Biochemist: The target is an acyl carrier protein from Streptosporangiaceae, with this sequence: MLRERLAELVSKASGGDLAAADVLAADCSLPALGLNSLAYLRLIDMVETEFGCDVDLDGGYLDTLDGLAGHIAAHTGEDGDGEHSGGQRR

The starting minibinder is: ASPRAAKRLLRQGLAFARQLERAGEARDRRRVRRVLPQYERVVGRVKRAAREGSRWAAKLFAAVIGAAAYLARAYGLEEIFRGFFRRMLA

A model of the two together, with the target as the first chain:
Amino acid sequence: MLRERLAELVSKASGGDLAAADVLAADCSLPALGLNSLAYLRLIDMVETEFGCDVDLDGGYLDTLDGLAGHIAAHTGEDGDGEHSGGQRR
Amino acid sequence: ASPRAAKRLLRQGLAFARQLERAGEARDRRRVRRVLPQYERVVGRVKRAAREGSRWAAKLFAAVIGAAAYLARAYGLEEIFRGFFRRMLA
Repeated sequence: MLRERLAELVSKASGGDLAAADVLAADCSLPALGLNSLAYLRLIDMVETEFGCDVDLDGGYLDTLDGLAGHIAAHTGEDGDGEHSGGQRR
Repeated sequence: ASPRAAKRLLRQGLAFARQLERAGEARDRRRVRRVLPQYERVVGRVKRAAREGSRWAAKLFAAVIGAAAYLARAYGLEEIFRGFFRRMLA
């Protein structure tokens, strides 16, 4: 669930250039898939907004879907039931 | 650290970077010239915060410079961005 959600966020951050299914199936880093620096900024903003956690821009966990998932799980204490209030009140 | 201030700077920088991207895609050099100073003001605030000791701002500065470098190369805007890089990397 968390990995699937993150793959959707990566796809959205890429402007649709990367399909979520391809991100989920990837055995390489997000930069190797073609995620550029602008798309990375989008992804960081999306993750921080949705999960309410800080993401280090030069963190090694940013390189992969599983690294991001592990970081989020460690810093939110959530089991991937990702209801957050940040977007609904606007 | 101030998560709220850091998020504001990220979102402001991303908003202008997206405008630069759209202008580059449209080959709209007039819009690039109009938006780039606005992006530079945000990057300048990030640079100032990094000099004041904010670790998050230092990481963000590298990312927003990387985004600018990507945009300049991707859309052939190196001439327009030259002054920006000179000022921000001085």

Structural biologist: Every structure and binding effect here is computed rather than measured.

Biochemist: How does the binder substitution A63L affect recognition of the target?

Structural biologist: Predicted recognition improves greatly, making this the working design. The start has no reliably modelled pose, whereas leucine on binder helix 3 nestles against target S37, Y40, L41 and L57. It probably fills a largely hydrophobic patch that alanine cannot reach.

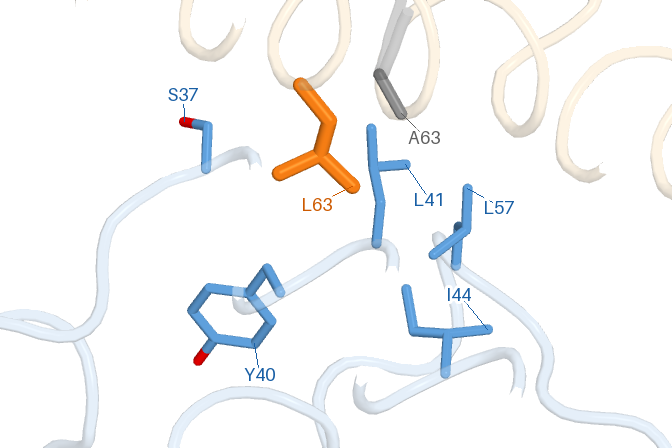
A63L near target S37, Y40, L41 and L57, with the old side chain gray, the new one orange and target residues blue. Each close-up shows one of several predicted models, with close polar atoms joined by dashes; the description keeps to bonds found in a majority of the models.

Biochemist: Does K7Y enhance affinity over the working design?

Structural biologist: No, predicted affinity is diminished. This helix 1 lysine forms salt bridges with target E48 and D54 and a hydrogen bond to the V55 backbone. Tyrosine still touches E48 and hydrogen-bonds to target D45, but this acidic patch apparently prefers a positive charge.

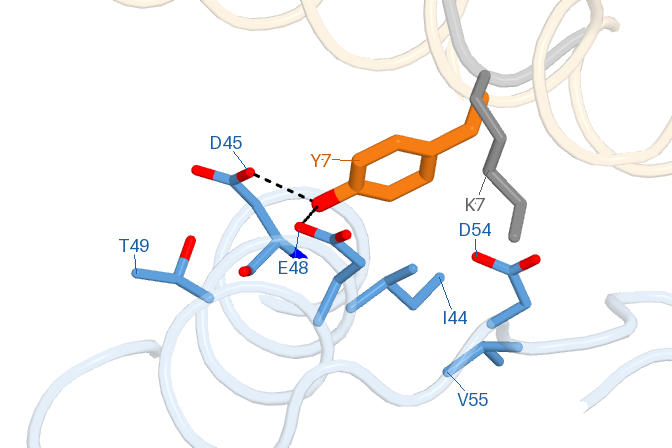
K7Y near target D45, E48, D54 and V55.

Biochemist: Would you keep A6I or drop it?

Structural biologist: Keep it; predicted binding improves. Alanine on helix 1 makes no lasting contact, while isoleucine grazes target L57. Binder K7 gains L57 and binder W56 gains a hydrogen bond to target D58, although K7 loses target D54 and binder L60 eases off L57. The benefit may be partly indirect.

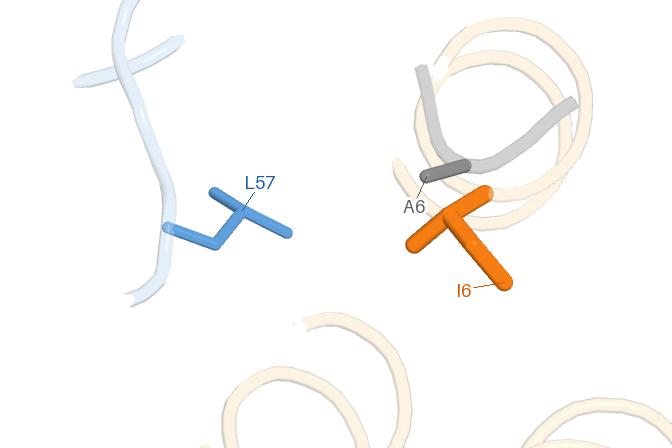
A6I near target L57.

Biochemist: Does the binder bind better with Y70R?

Structural biologist: No, it is predicted to bind far worse. Tyrosine on helix 3 lies against target N36 and L38, and arginine retains only N36. New salt bridges elsewhere don't compensate. The contacts hardly explain so large a drop; perhaps a charge is unwelcome beside hydrophobic L38.

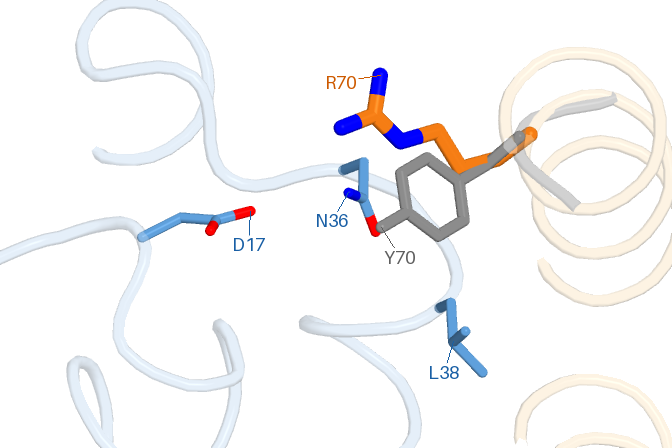
Y70R near target D17, N36 and L38.

Biochemist: Assess whether K7T damages binding.

Structural biologist: It does; modelled binding suffers badly. Threonine only brushes target E48, giving up lysine's salt bridge there, its hydrogen bond to target V55 and its contact with L57. Together with tyrosine, this suggests the position needs both reach and charge.

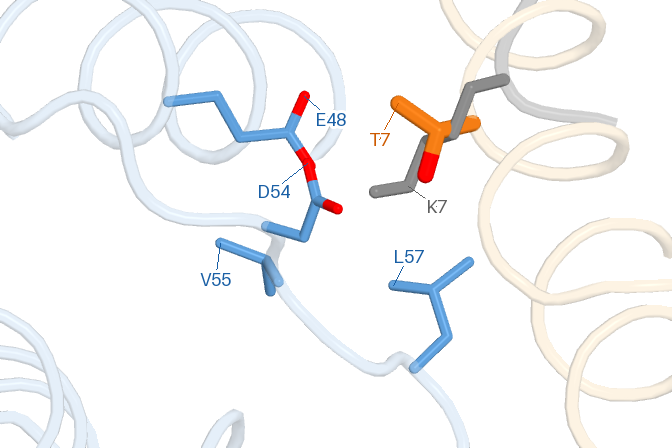
K7T near target E48, D54, V55 and L57.

Biochemist: Would L10E hurt the binder's grip?

Structural biologist: Yes, it is expected to weaken it severely. Leucine on helix 1 sits against target L41, I44 and L57. Glutamate loses those hydrophobic contacts and brings a negative charge close to target E48, probably adding repulsion.

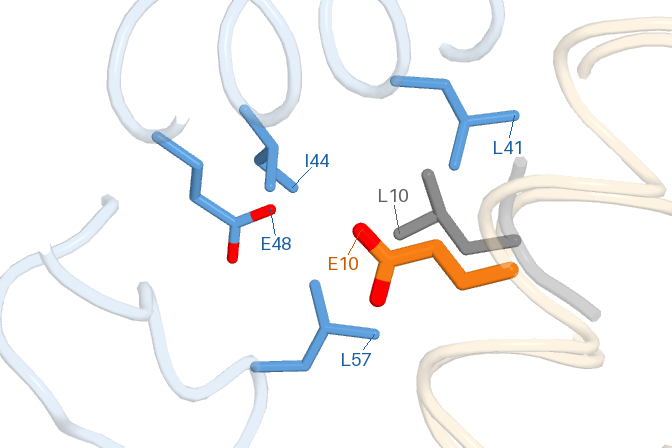
L10E near target L41, I44, E48 and L57.

Biochemist: What do W56A and L63I together do to recognition?

Structural biologist: Predicted recognition suffers. Both lie on helix 3. Tryptophan covers target loop residues D56, L57 and D58 and hydrogen-bonds to D58, whereas alanine scarcely reaches the loop. Isoleucine keeps target S37 and L41 but loses Y40. Either loss could matter, and this step cannot separate them.

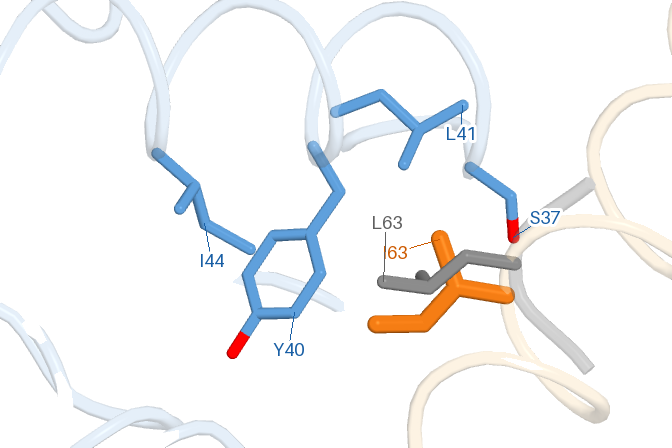
L63I near target S37, Y40, L41 and I44.

Biochemist: Does the variant with R18N and K59V show enhanced affinity?

Structural biologist: Yes, computed affinity is enhanced, and both join the working design. On helix 1, asparagine replaces a positive charge close to target R42 with a hydrogen bond to it. On helix 3, valine keeps lysine's contact with target L57 and adds D58. Less repulsion and closer packing are both plausible, but neither substitution is tested alone.

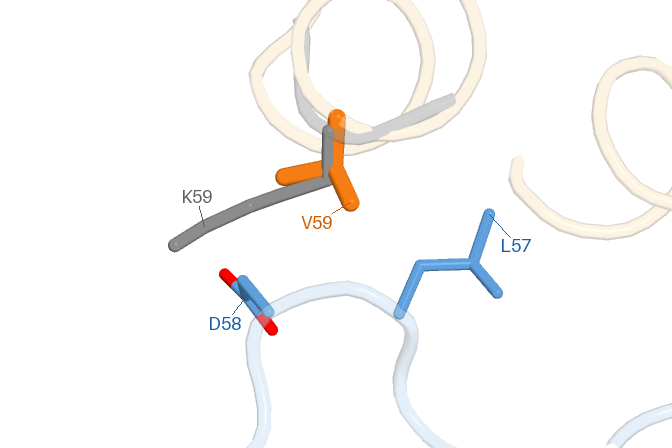
K59V near target L57 and D58.

Biochemist: Is R11I one to keep or drop?

Structural biologist: Drop it; predicted binding falls sharply. This helix 1 arginine only skims target D45 and E48, and isoleucine makes no persistent contact. However, binder K7 loses its hold on target V55 and L57. Arginine may help position that lysine while complementing the acidic surface.

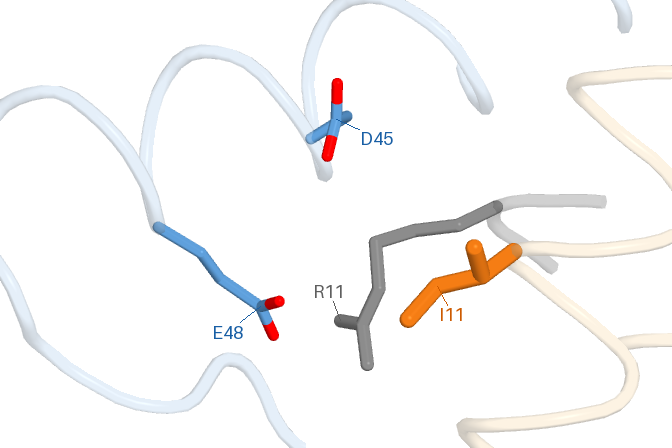
R11I near target D45 and E48.

Biochemist: Is binding better with L60A?

Structural biologist: No, it is predicted to be far worse. Leucine on helix 3 lightly touches target L41 and L57, and alanine still brushes L57. That small difference doesn't explain the result, though leucine might support the binder's own fold.

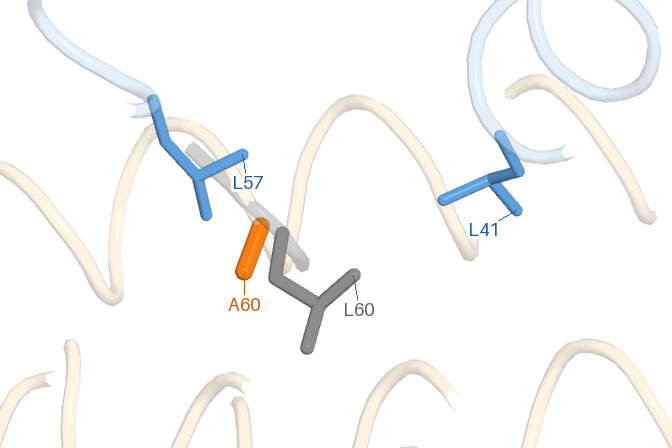
L60A near target L41 and L57.

Biochemist: Assess whether R55Y with L63F damages binding.

Structural biologist: It does; computed binding suffers. On helix 3, tyrosine trades arginine's salt bridge with target D58 for a hydrogen bond and packing. Phenylalanine adds target Y40 and L57, but binder K7 and L10 both lose L57. The lost charge or crowding by the larger ring could be responsible.

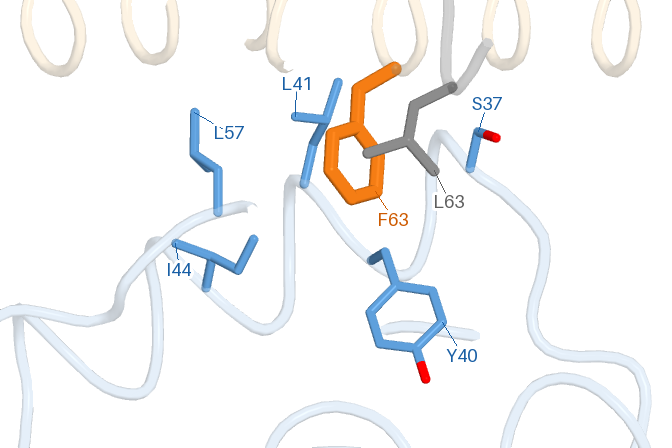
L63F near target S37, Y40, L41 and L57.

Biochemist: Would R11S with A62V hurt the grip?

Structural biologist: Yes, the predicted grip is much weaker. Serine loses arginine's light contact with target D45 and E48, and valine on helix 3 loses alanine's with target S37. Binder K7 again lets go of target V55 and L57. The resemblance to R11I points toward the missing arginine, although A62V may contribute.

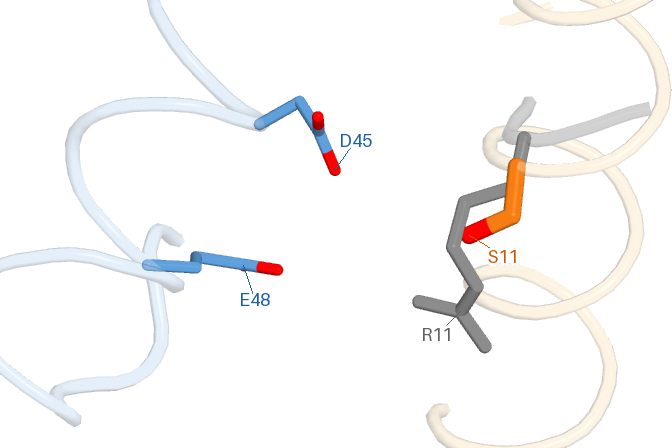
R11S near target D45 and E48.

Biochemist: Help me understand how E21Q affects recognition.

Structural biologist: Predicted recognition looks essentially the same, so the working design stays. The helix 1 glutamate forms a salt bridge with target R42, and glutamine's hydrogen bond to that residue seems an adequate replacement.

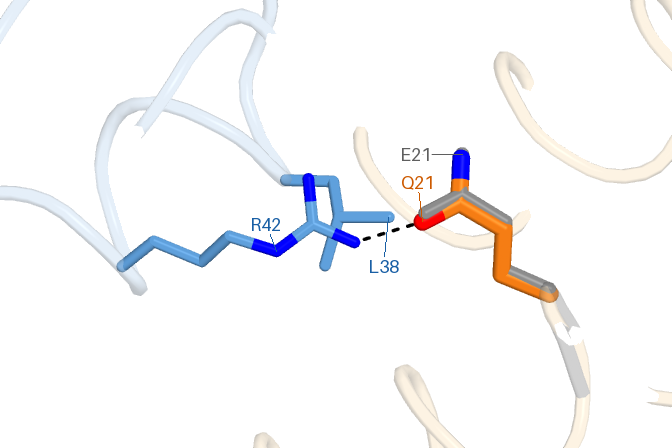
E21Q near target L38 and R42.

Biochemist: Does E21D enhance affinity?

Structural biologist: No, modelled affinity is comparable, and glutamate stays. The shorter aspartate preserves the salt bridge with target R42 and adds contact with L38. The position appears to accept several polar partners for that arginine.

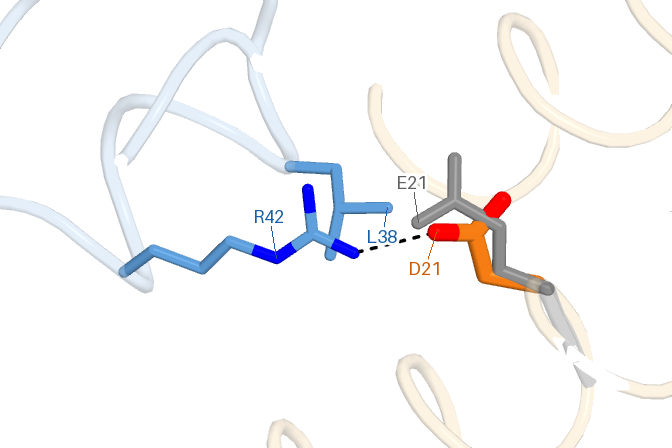
E21D near target L38 and R42.

Biochemist: Would you keep or drop L71H?

Structural biologist: Drop it; binding is expected to suffer. Leucine on helix 3 rests against target L38. The more polar histidine finds no stable contact, and binder Y70 also loses L38, probably leaving that hydrophobic side chain less covered.

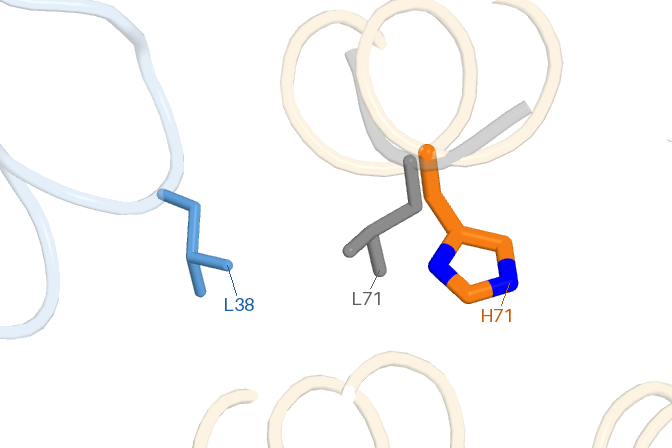
L71H near target L38.

Biochemist: Does the binder do better with L10Y and L71W?

Structural biologist: No, predicted binding is far worse. Tyrosine touches target L41 and I44 and hydrogen-bonds to the backbone of L41 and D45, but loses L57. Tryptophan keeps leucine's contact with target L38. Meanwhile, binder K7 loses packing against target E48 and L57, and binder N18 loses its bond to target R42. Either bulky ring might be disturbing the fit.

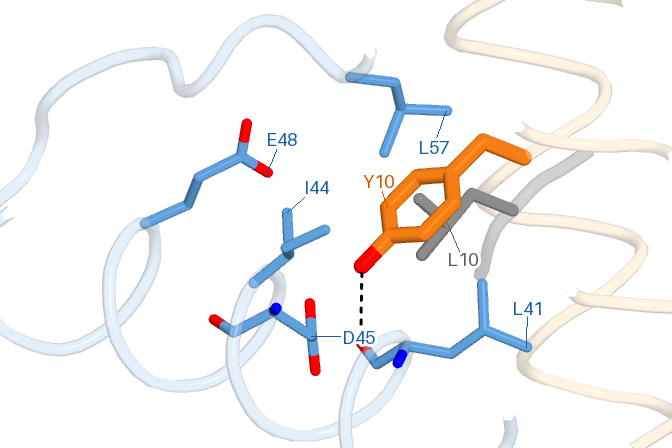
L10Y near target L41, I44, D45 and L57.

Biochemist: Assess whether Y70T damages binding.

Structural biologist: It doesn't; predicted binding is stable, and the working design keeps tyrosine. Threonine loses target L38 and only grazes N36, so the ring's packing looks dispensable. The Y70R penalty therefore probably comes from introducing arginine.

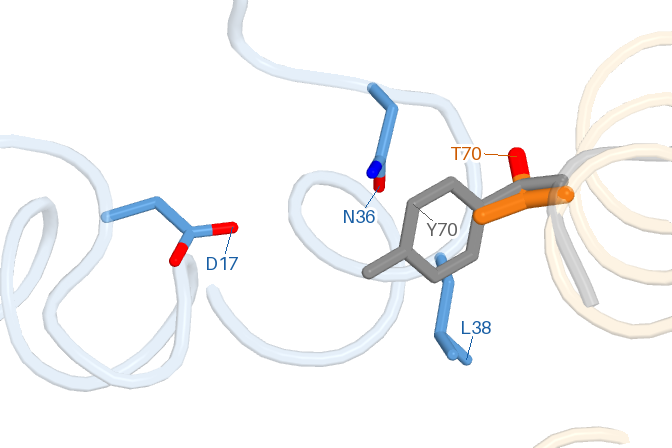
Y70T near target D17, N36 and L38.

Biochemist: Which design ranks best overall?

Structural biologist: The one carrying A6I, R18N, K59V and A63L. It has a confidently modelled interface and is predicted to bind far better than the start: ASPRAIKRLLRQGLAFANQLERAGEARDRRRVRRVLPQYERVVGRVKRAAREGSRWAAVLFALVIGAAAYLARAYGLEEIFRGFFRRMLA

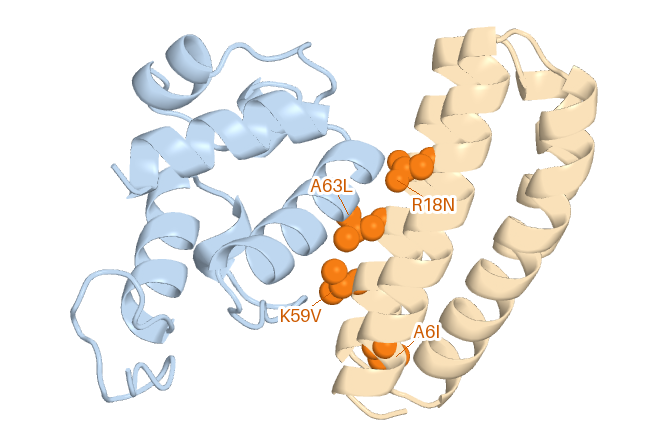
The final complex, with the target pale blue, the binder pale orange and side chains that differ from the start as orange spheres.

Biochemist: What does this target want from a binder?

Structural biologist: The predictions favor a hydrophobic centre over target L38, L41 and L57, supplied by binder leucines at 10, 63 and 71, with L14 and A67 also in contact. They also favor binder I6 and L60, despite their light contacts.

Around that centre, they favor complementary polar groups: long, positive side chains at binder 7 and 11 near target E48 and D45, and neutral polar or acidic partners for target R42, such as binder N18 and E21. Binder R55, W56 and V59 engage the target loop around D58, though the evidence for these three and N18 comes from paired substitutions.

Binder position 21 tolerates glutamine or aspartate, and 70 tolerates threonine. The predictions argue against removing the charge at 7 or 11, shrinking 60 or 63 to alanine, or placing glutamate at 10, arginine at 70 or histidine at 71. More tentatively, they disfavor replacing the central leucines with large aromatic rings.